# Reading a Nanobody Interface on UPF0102 Protein NSCAC_1430

Target, UPF0102 protein NSCAC_1430 from Candidatus Nitrosacidococcus tergens (possibly one domain of it): MNKNMNKGIQAEQLACDYLLAYGLSLIQRNYRCPYGEIDLIMEDRDSLIFIEVRYRTHNSFGSALESITTIKQHKIITTAQHYLHKMERIDKPCRFDAIGITPKQGGNSRIIWLVNAFQLN
Starting nanobody: QVQLQESGGGLVQAGGSLRLSCAASGSIFSSLLFGWYRQAPGKQRELVAHSRVDGSPLYADSVKGRFTISRDNAKNTVYLQMNSLKPEDTAVYYCNAFSPIQPPGTDIYWGQGTQVTVSS

Predicted complex (target, then binder):
Amino acid sequence: MNKNMNKGIQAEQLACDYLLAYGLSLIQRNYRCPYGEIDLIMEDRDSLIFIEVRYRTHNSFGSALESITTIKQHKIITTAQHYLHKMERIDKPCRFDAIGITPKQGGNSRIIWLVNAFQLN
Amino acid sequence: QVQLQESGGGLVQAGGSLRLSCAASGSIFSSLLFGWYRQAPGKQRELVAHSRVDGSPLYADSVKGRFTISRDNAKNTVYLQMNSLKPEDTAVYYCNAFSPIQPPGTDIYWGQGTQVTVSS
């Protein structure tokens, strides 16, 4: 069993639960197309929110969010555009957020939510 | 900073009821959102119920209509009322807390868990 893959699945579920408790609504998880994958697609009233979830096993040296490369950002943006076109929601406001999860001692975690982590430009 | 202690678990017959309690220590109780997770042997931990920022509850589909989350701010305690229990509800139940109000980050706290066993 791949321990890193299990941690990523657990981190994605925790991020989803956190955002649901915050008040967002879940639309879809793990949306895939030929151009890439989006971890979570959620909604806040009138806006669609495309969310990348990152898990780090190390301390805070280098934020969990620093690992979202320009190549990864482009893949997420292209996948989101595919989603918007396929679902006929091209004119709906949207944004791209990131969630970083870092384990702490005692089984606890730290979660960082970066609103507008990157943009469509 | 915040410590969570669950109690009220035990053995109960199917169809019965239990109330779980989660006592929170620390001065920031009123700023936290609380919830309950469970983990059955060999399964991933799953959300059971959680409070939301707007005050409404969030429930897993498998427990809707049977479980109720509530809180008593005067006692710094959160409850999970579990009715119409089924053998499938057998799990370790964990209290969970976090503050969604303090960007850029918040800690997510877990209790140690309390065992609930539902016998047929």
């Amino acid at each position: 069993m791949n321990k890193n893959m299990n941690k990523g699945i657990q981190a994605e579920q925790l991020a989803c639960d956190y955002l649901l408790a915050y008040g967002l609504s879940l639309i879809q998880r793990n949306y895939r197309c030929p151009y890439g994958e989006i971890d979570l697609i959620m909604e806040d009233r009138d806006s669609l929110i495309f969310i990348e979830v990152r898990y780090r096993t190390h301390n805070s040296f280098g934020s969990a969010l620093e690992s979202i490369t320009t190549i990864k950002q482009h893949k997420i943006i292209t996948t989101a555009q595919h989603y918007l076109h396929k679902m006929e929601r091209i004119d709906k406001p949207c944004r791209f957020d990131a969630i970083g999860i870092t384990p702490k001692q005692g089984g606890n975690s730290r979660i960082i939510w970066l609103v507008n982590a990157f943009q469509l430009n | 900073q915040v410590q969570l202690q669950e109690s009220g678990g035990g053995l109960v017959q199917a169809g019965g009821s239990l109330r779980l309690s989660c006592a929170a220590s620390g001065s920031i109780f009123s700023s936290l959102l609380f919830g309950w997770y469970r983990q059955a042997p060999g399964k991933q931990r799953e959300l059971v119920a959680h409070s939301r920022v707007d005050g409404s509850p969030l429930y897993a589909d498998s427990v809707k209509g049977r479980f109720t989350i509530s809180r008593d701010n005067a006692k710094n305690t959160v409850y999970l009322q579990m009715n119409s229990l089924k053998p499938e509800d057998t799990a370790v139940y964990y209290c969970n807390a976090f503050s969604p109000i303090q960007p850029p980050g918040t800690d997510i706290y877990w209790g140690q868990g309390t065992q609930v066993t539902v016998s047929s």

## The site

The nanobody meets two neighboring surfaces of the target. One is helical, running from I9 to Y22, with Y18, A21 and Y22 prominent. The other is a strand region, K104 to W113. In the starting design, CDR2 and framework residues Y37 and L47 cover the helical side, while CDR3 reaches from the helix to the strand. There, binder residues 104, 106 and 108 form backbone-backbone H-bonds with the target's W113, I111 and S109, and binder D107 forms salt bridges with the target's K104 and R110.

Numbering simply counts along each chain. The structures here are computer models, and every effect on binding is a prediction drawn from them, not a measurement. Each mutant is compared with the current lead, which at first is the starting design.

## Helix side and strand side

Q: What happens with S31E + V53I + F98Y, one mutation in each CDR?

A: Predicted affinity increases, and all three mutations carry forward. E31 touches nothing on the target, just like S31. I53 keeps V53's backbone-backbone H-bond with the target's A21 and its packing against Y22. Y98 still sits against the target's Y18 and A21. The larger I53 may fill the helix side a little better, but the three changes come together, so the gain can't be assigned.

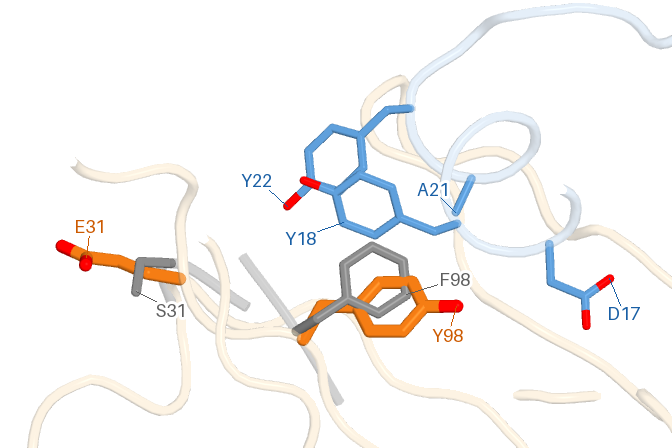
Close-up of S31E and F98Y near the target's D17, Y18, A21 and Y22, with the old side chains gray, the new ones orange and the target's residues blue. Dashes in these pictures mark polar contacts in a single prediction; the text follows the consensus of the predictions, so the two can differ.

Q: And P104G + D107E + I108V, all in the part of CDR3 that runs along the strand?

A: This mutant becomes the current lead, as predicted affinity increases again. G104 makes only slight contact with the target's R110 and I112, as P104 did. E107 keeps the salt bridges to K104 and R110 and now also packs against R110. V108 keeps its backbone-backbone H-bond with S109 but gives up packing on L14. One plausible reason for the gain is that the longer acidic side chain suits this basic patch, though no mutation is tested alone.

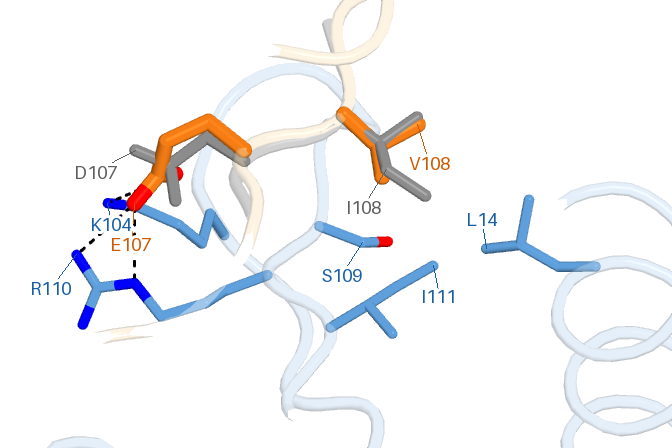
Close-up of D107E and I108V near the target's L14, K104, S109, R110 and I111.

Q: Can larger side chains help, as in L33Y (CDR1) + G104Y + G105L (both CDR3)?

A: Predicted affinity decreases, so the current lead stays. On the strand, Y104 gains packing on the target's W113 and V115 plus a backbone-backbone H-bond with W113, and L105 packs on R110 and I112. On the helix side, Y33 loses L33's packing on Y22, and E107 loses its salt bridge with K104. The new strand contacts apparently don't repay those losses.

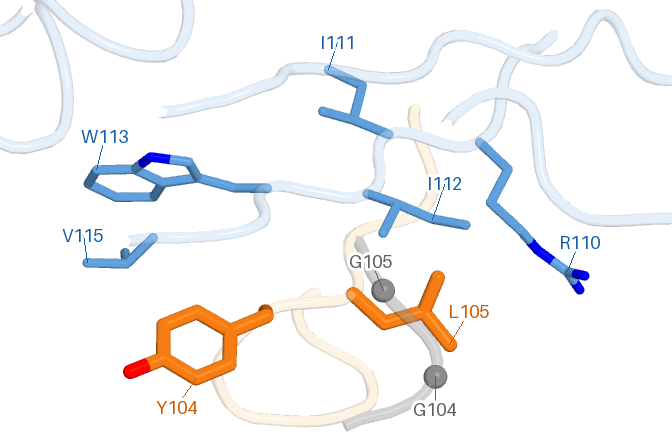
Close-up of G104Y and G105L near the target's R110, I111, I112, W113 and V115, with the old binder laid onto the new pose.

Q: What does G105I do by itself, in the same stretch of CDR3?

A: Predicted affinity increases, and I105 joins the current lead. G105 has no side chain to offer and only grazes the target's I111 and I112, whereas I105 packs on R110. Neighboring G104 regains a backbone-backbone H-bond with W113, and P103 now packs on Y22 and W113. Because this mutation stands alone, the gain belongs to it, probably through added nonpolar surface.

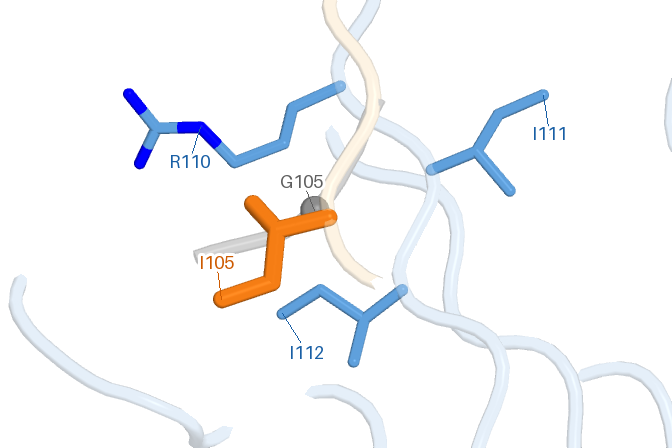
Close-up of G105I near the target's R110, I111 and I112.

## Charge and polarity across CDR3

Q: How does S51N (CDR2) + Y98F + I105E (both CDR3) compare?

A: Predicted affinity stays about the same, and the current lead is kept. N51 makes the same slight contact with the target's A21 as S51. F98 touches more of the helix than Y98, adding L14, D17 and A21. E105 still packs on R110 and adds a salt bridge to it, but P103 loses its contacts with Y22 and W113. Gains and losses may simply offset each other.

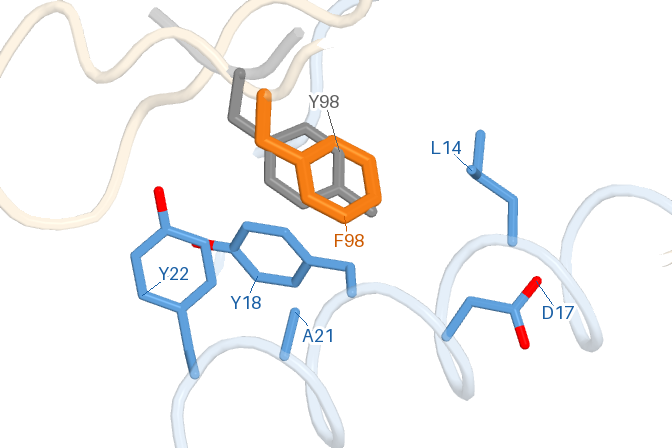
Close-up of Y98F near the target's L14, D17, Y18, A21 and Y22.

Q: What if the acid goes, in L58I (CDR2) + E107G + V108Q (both CDR3)?

A: There is little change in predicted affinity, so these mutations are not adopted. I58 packs on the target's L20 just as L58 does. G107 loses both salt bridges, to K104 and R110. Q108 keeps the backbone-backbone H-bond with S109 but trades packing on S109 and I111 for packing on L14. Losing two salt bridges would be expected to cost something, and the contacts don't clearly show what makes up for it.

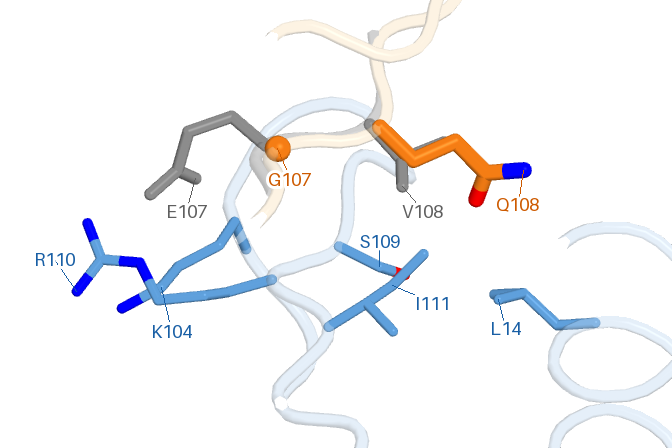
Close-up of E107G and V108Q near the target's L14, K104, S109, R110 and I111.

## Where the loops meet Y22

Q: What follows from L33F (CDR1) + Y98D + P103S (both CDR3)?

A: Predicted affinity decreases, and the current lead stands. In it, all three residues pack on the target's Y22. F33 and S103 make no lasting contact, and D98 only brushes Y18. A likely reason is that a small, charged D98 can't replace a broad aromatic ring here, though the other two losses may matter as much.

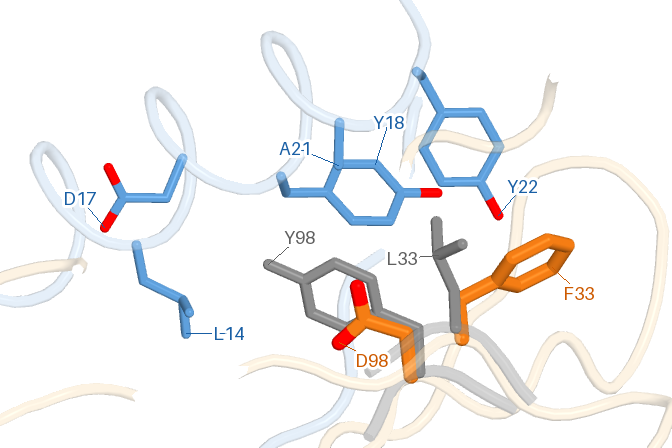
Close-up of L33F and Y98D near the target's L14, D17, Y18, A21 and Y22.

Q: Does an aromatic ring suit CDR2 in R52F + I105V + Y109S, the last two in CDR3?

A: Here predicted affinity decreases by a large margin, and nothing carries forward. Yet F52 packs on the target's L20, A21 and G23, where R52 reaches only A21. V105 still packs on R110, and S109 stays at the fringe near N108, as Y109 did. The contacts don't explain the size of this drop.

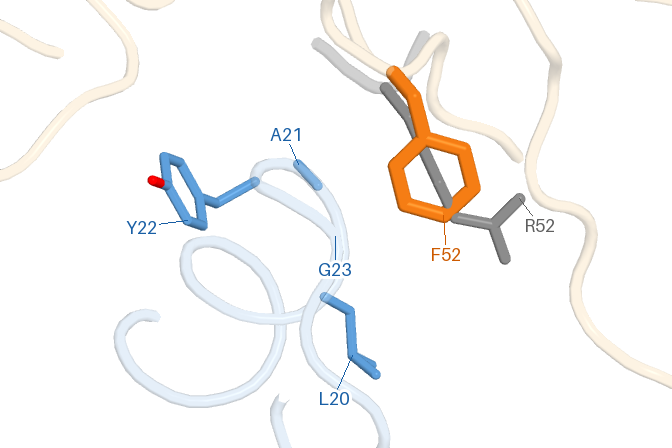
Close-up of R52F near the target's L20, A21, Y22 and G23.

Q: How do L33V (CDR1) + I53L (CDR2) + V108H (CDR3) fare?

A: Predicted affinity decreases, leaving the current lead in place. V33 swaps L33's packing on the target's Y22 for a light touch on A21. L53 keeps every contact of I53. H108 holds the backbone-backbone H-bond with S109 but packs on L14 instead of S109 and I111. The shorter V33 may leave Y22 less well covered, but the three effects can't be separated.

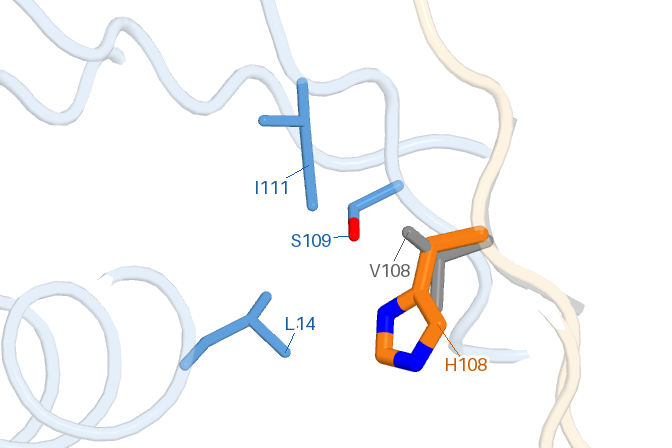
Close-up of V108H near the target's L14, S109 and I111.

Q: What about R52F (CDR2) + G104F + E107D (both CDR3)?

A: The current lead survives this one too, as predicted affinity decreases. F52 packs on the target's L20 and A21, and F104 adds W113 and V115 while keeping its backbone-backbone H-bond with W113. The shorter D107 keeps the salt bridge with R110 but loses the one with K104. That lost charge pairing may contribute, though the contacts alone don't settle it.

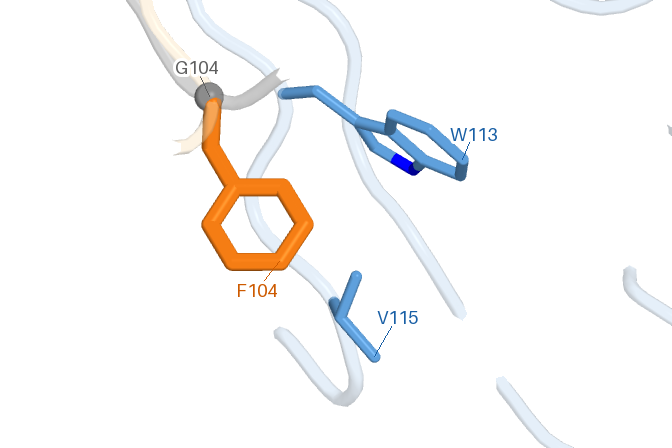
Close-up of G104F near the target's W113 and V115.

## Position 98 and its neighbors

Q: What does Y98W do alone, at the CDR3 position facing the helix?

A: Predicted affinity is nearly unchanged, so Y98 stays. W98 packs on the target's D17, Y18 and A21, while Y98 packs on Y18 and Y22. P103 loses its contacts with Y22 and W113. One large aromatic ring seems to do much the same job as the other.

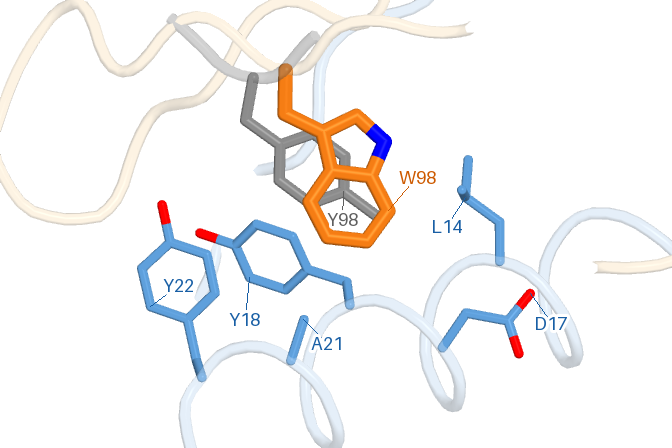
Close-up of Y98W near the target's L14, D17, Y18, A21 and Y22.

Q: And Y98F + I101V + V108I, all in CDR3?

A: Again there is no clear shift in predicted affinity, and the current lead remains. F98 adds the target's D17 and A21 to its contacts. V101 loses I101's backbone H-bond to Y22, while I108 keeps all of V108's contacts with S109 and I111. These are mild swaps between nonpolar or aromatic residues, which fits the small effect.

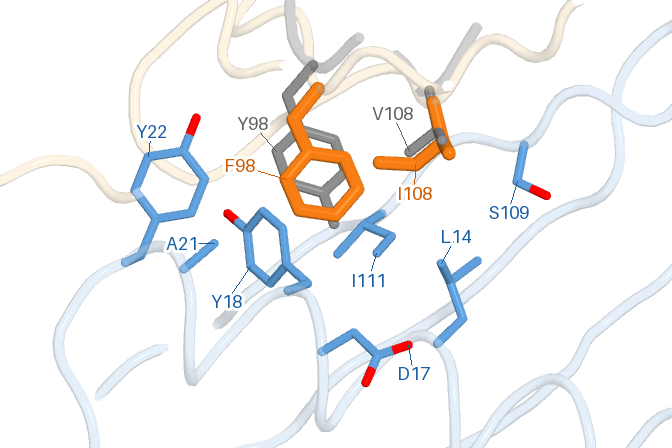
Close-up of Y98F and V108I near the target's D17, Y18, A21, Y22, S109 and I111.

Q: What does Y109H do, near the end of CDR3?

A: Predicted affinity holds about level, and Y109 is retained. Both Y109 and H109 make only marginal contact with the target's N108, so the side chain has little to lose.

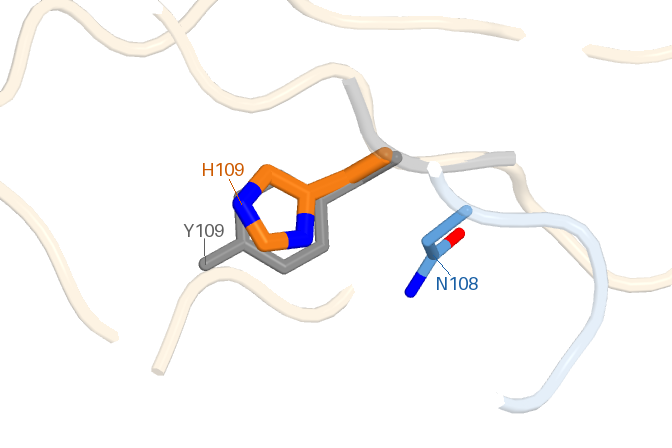
Close-up of Y109H near the target's N108.

Q: What happens with I53W (CDR2) + Y98W + T106Q (both CDR3)?

A: Predicted affinity decreases sharply, and the mutant is dropped. W53 keeps I53's contacts with the target's A21 and Y22. Q106 keeps its backbone-backbone H-bond with I111 and its packing on Y18 but loses T106's other H-bond, to Y18. Y98W alone has almost no effect, so suspicion falls on I53W, T106Q or the combination. Bulk may be the problem, but the contacts don't prove it.

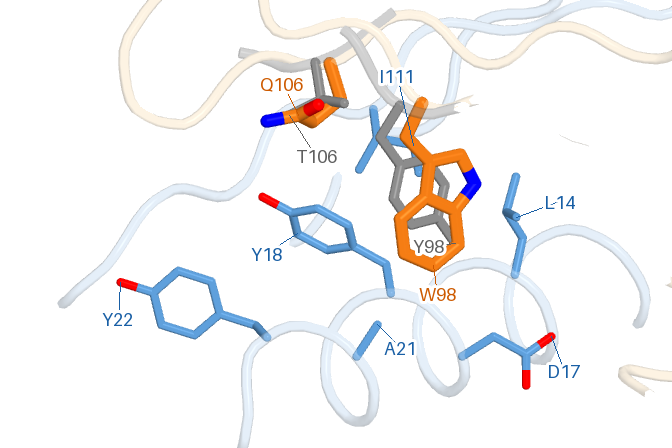
Close-up of Y98W and T106Q near the target's L14, D17, Y18, A21, Y22 and I111.

Q: Can positive charge fit, in I53K (CDR2) + Y98L + G104R (both CDR3)?

A: Predicted affinity comes out about the same, so the current lead is unchanged. K53 keeps the backbone-backbone H-bond with the target's A21 and the packing on Y22. L98 makes only faint contact with the helix. R104 adds packing on W113 and V115, which may balance what is lost, including T106's H-bond to Y18.

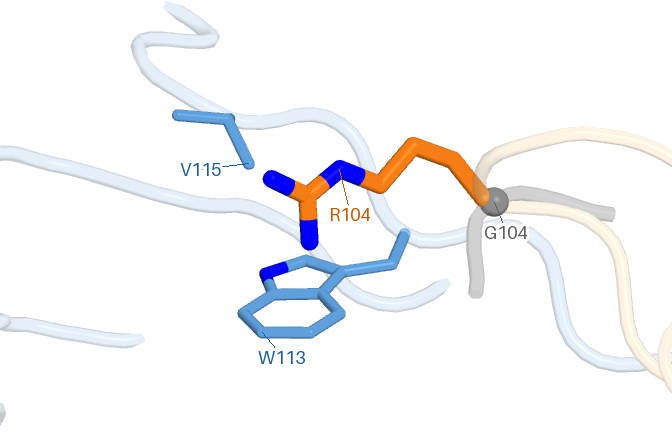
Close-up of G104R near the target's W113 and V115.

Q: Finally, what does Y98L do alone?

A: It leaves predicted affinity about where it was, and Y98 stays. L98 packs on the target's Y22 but not Y18, and P103 loses its contacts. A nonpolar side chain without a ring appears to be enough here.

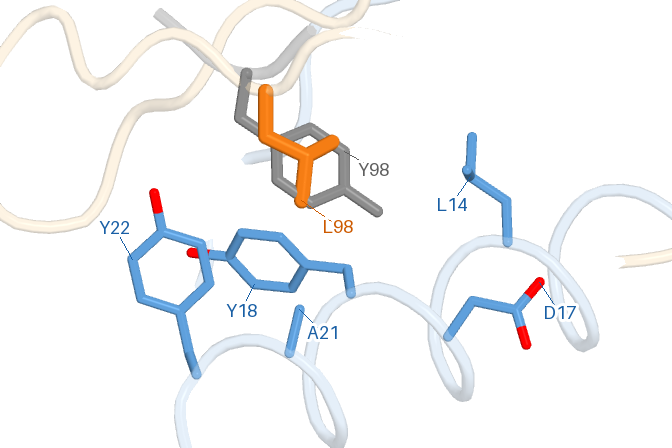
Close-up of Y98L near the target's L14, D17, Y18, A21 and Y22.

The best design is therefore the one that G105I produced. It carries S31E, V53I, F98Y, P104G, G105I, D107E and V108 in place of I108, and its predicted affinity is far higher than the starting design's.

Final nanobody: QVQLQESGGGLVQAGGSLRLSCAASGSIFSELLFGWYRQAPGKQRELVAHSRIDGSPLYADSVKGRFTISRDNAKNTVYLQMNSLKPEDTAVYYCNAYSPIQPGITEVYWGQGTQVTVSS

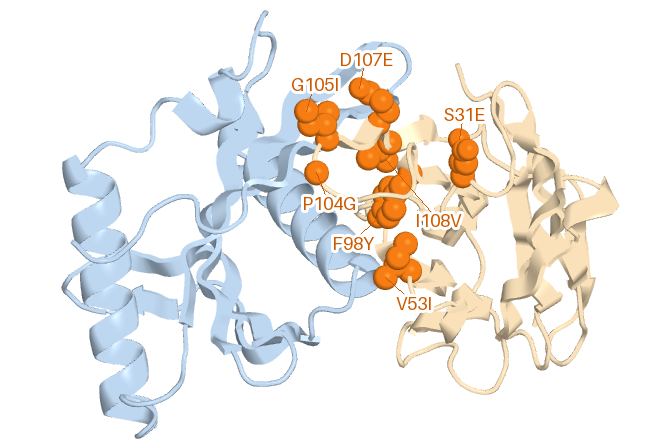
The whole final complex, with the target pale blue, the binder pale orange and the side chains that differ from the start shown as orange spheres.

## What this target wants from a binder

The predictions favor a CDR3 that lies along the strand, with 104, 106 and 108 making backbone-backbone H-bonds to the target's W113, I111 and S109. The clearest single lesson is at 105, where isoleucine beats glycine beside R110.

On the helix side, position 98 accepts Y, F, W or L, while D appears only in a weaker mutant. Position 33 is best left as leucine against Y22, since Y, F and V all appear in mutants that lose, though never alone. At 53, a medium-sized nonpolar residue is a sensible choice. K is tolerated in one combination, and W appears in a steep drop.

An acid at 107 suits K104 and R110, but it isn't proven essential, because a mutant with G107 holds level. Position 108 tolerates V, I and, in combination, Q.

Avoid judging a mutation by contact count. R52F adds contacts, yet both mutants carrying it lose, and large aromatics at 104 fare no better. Those mutations always come with others, so treat them as cautions, not rules.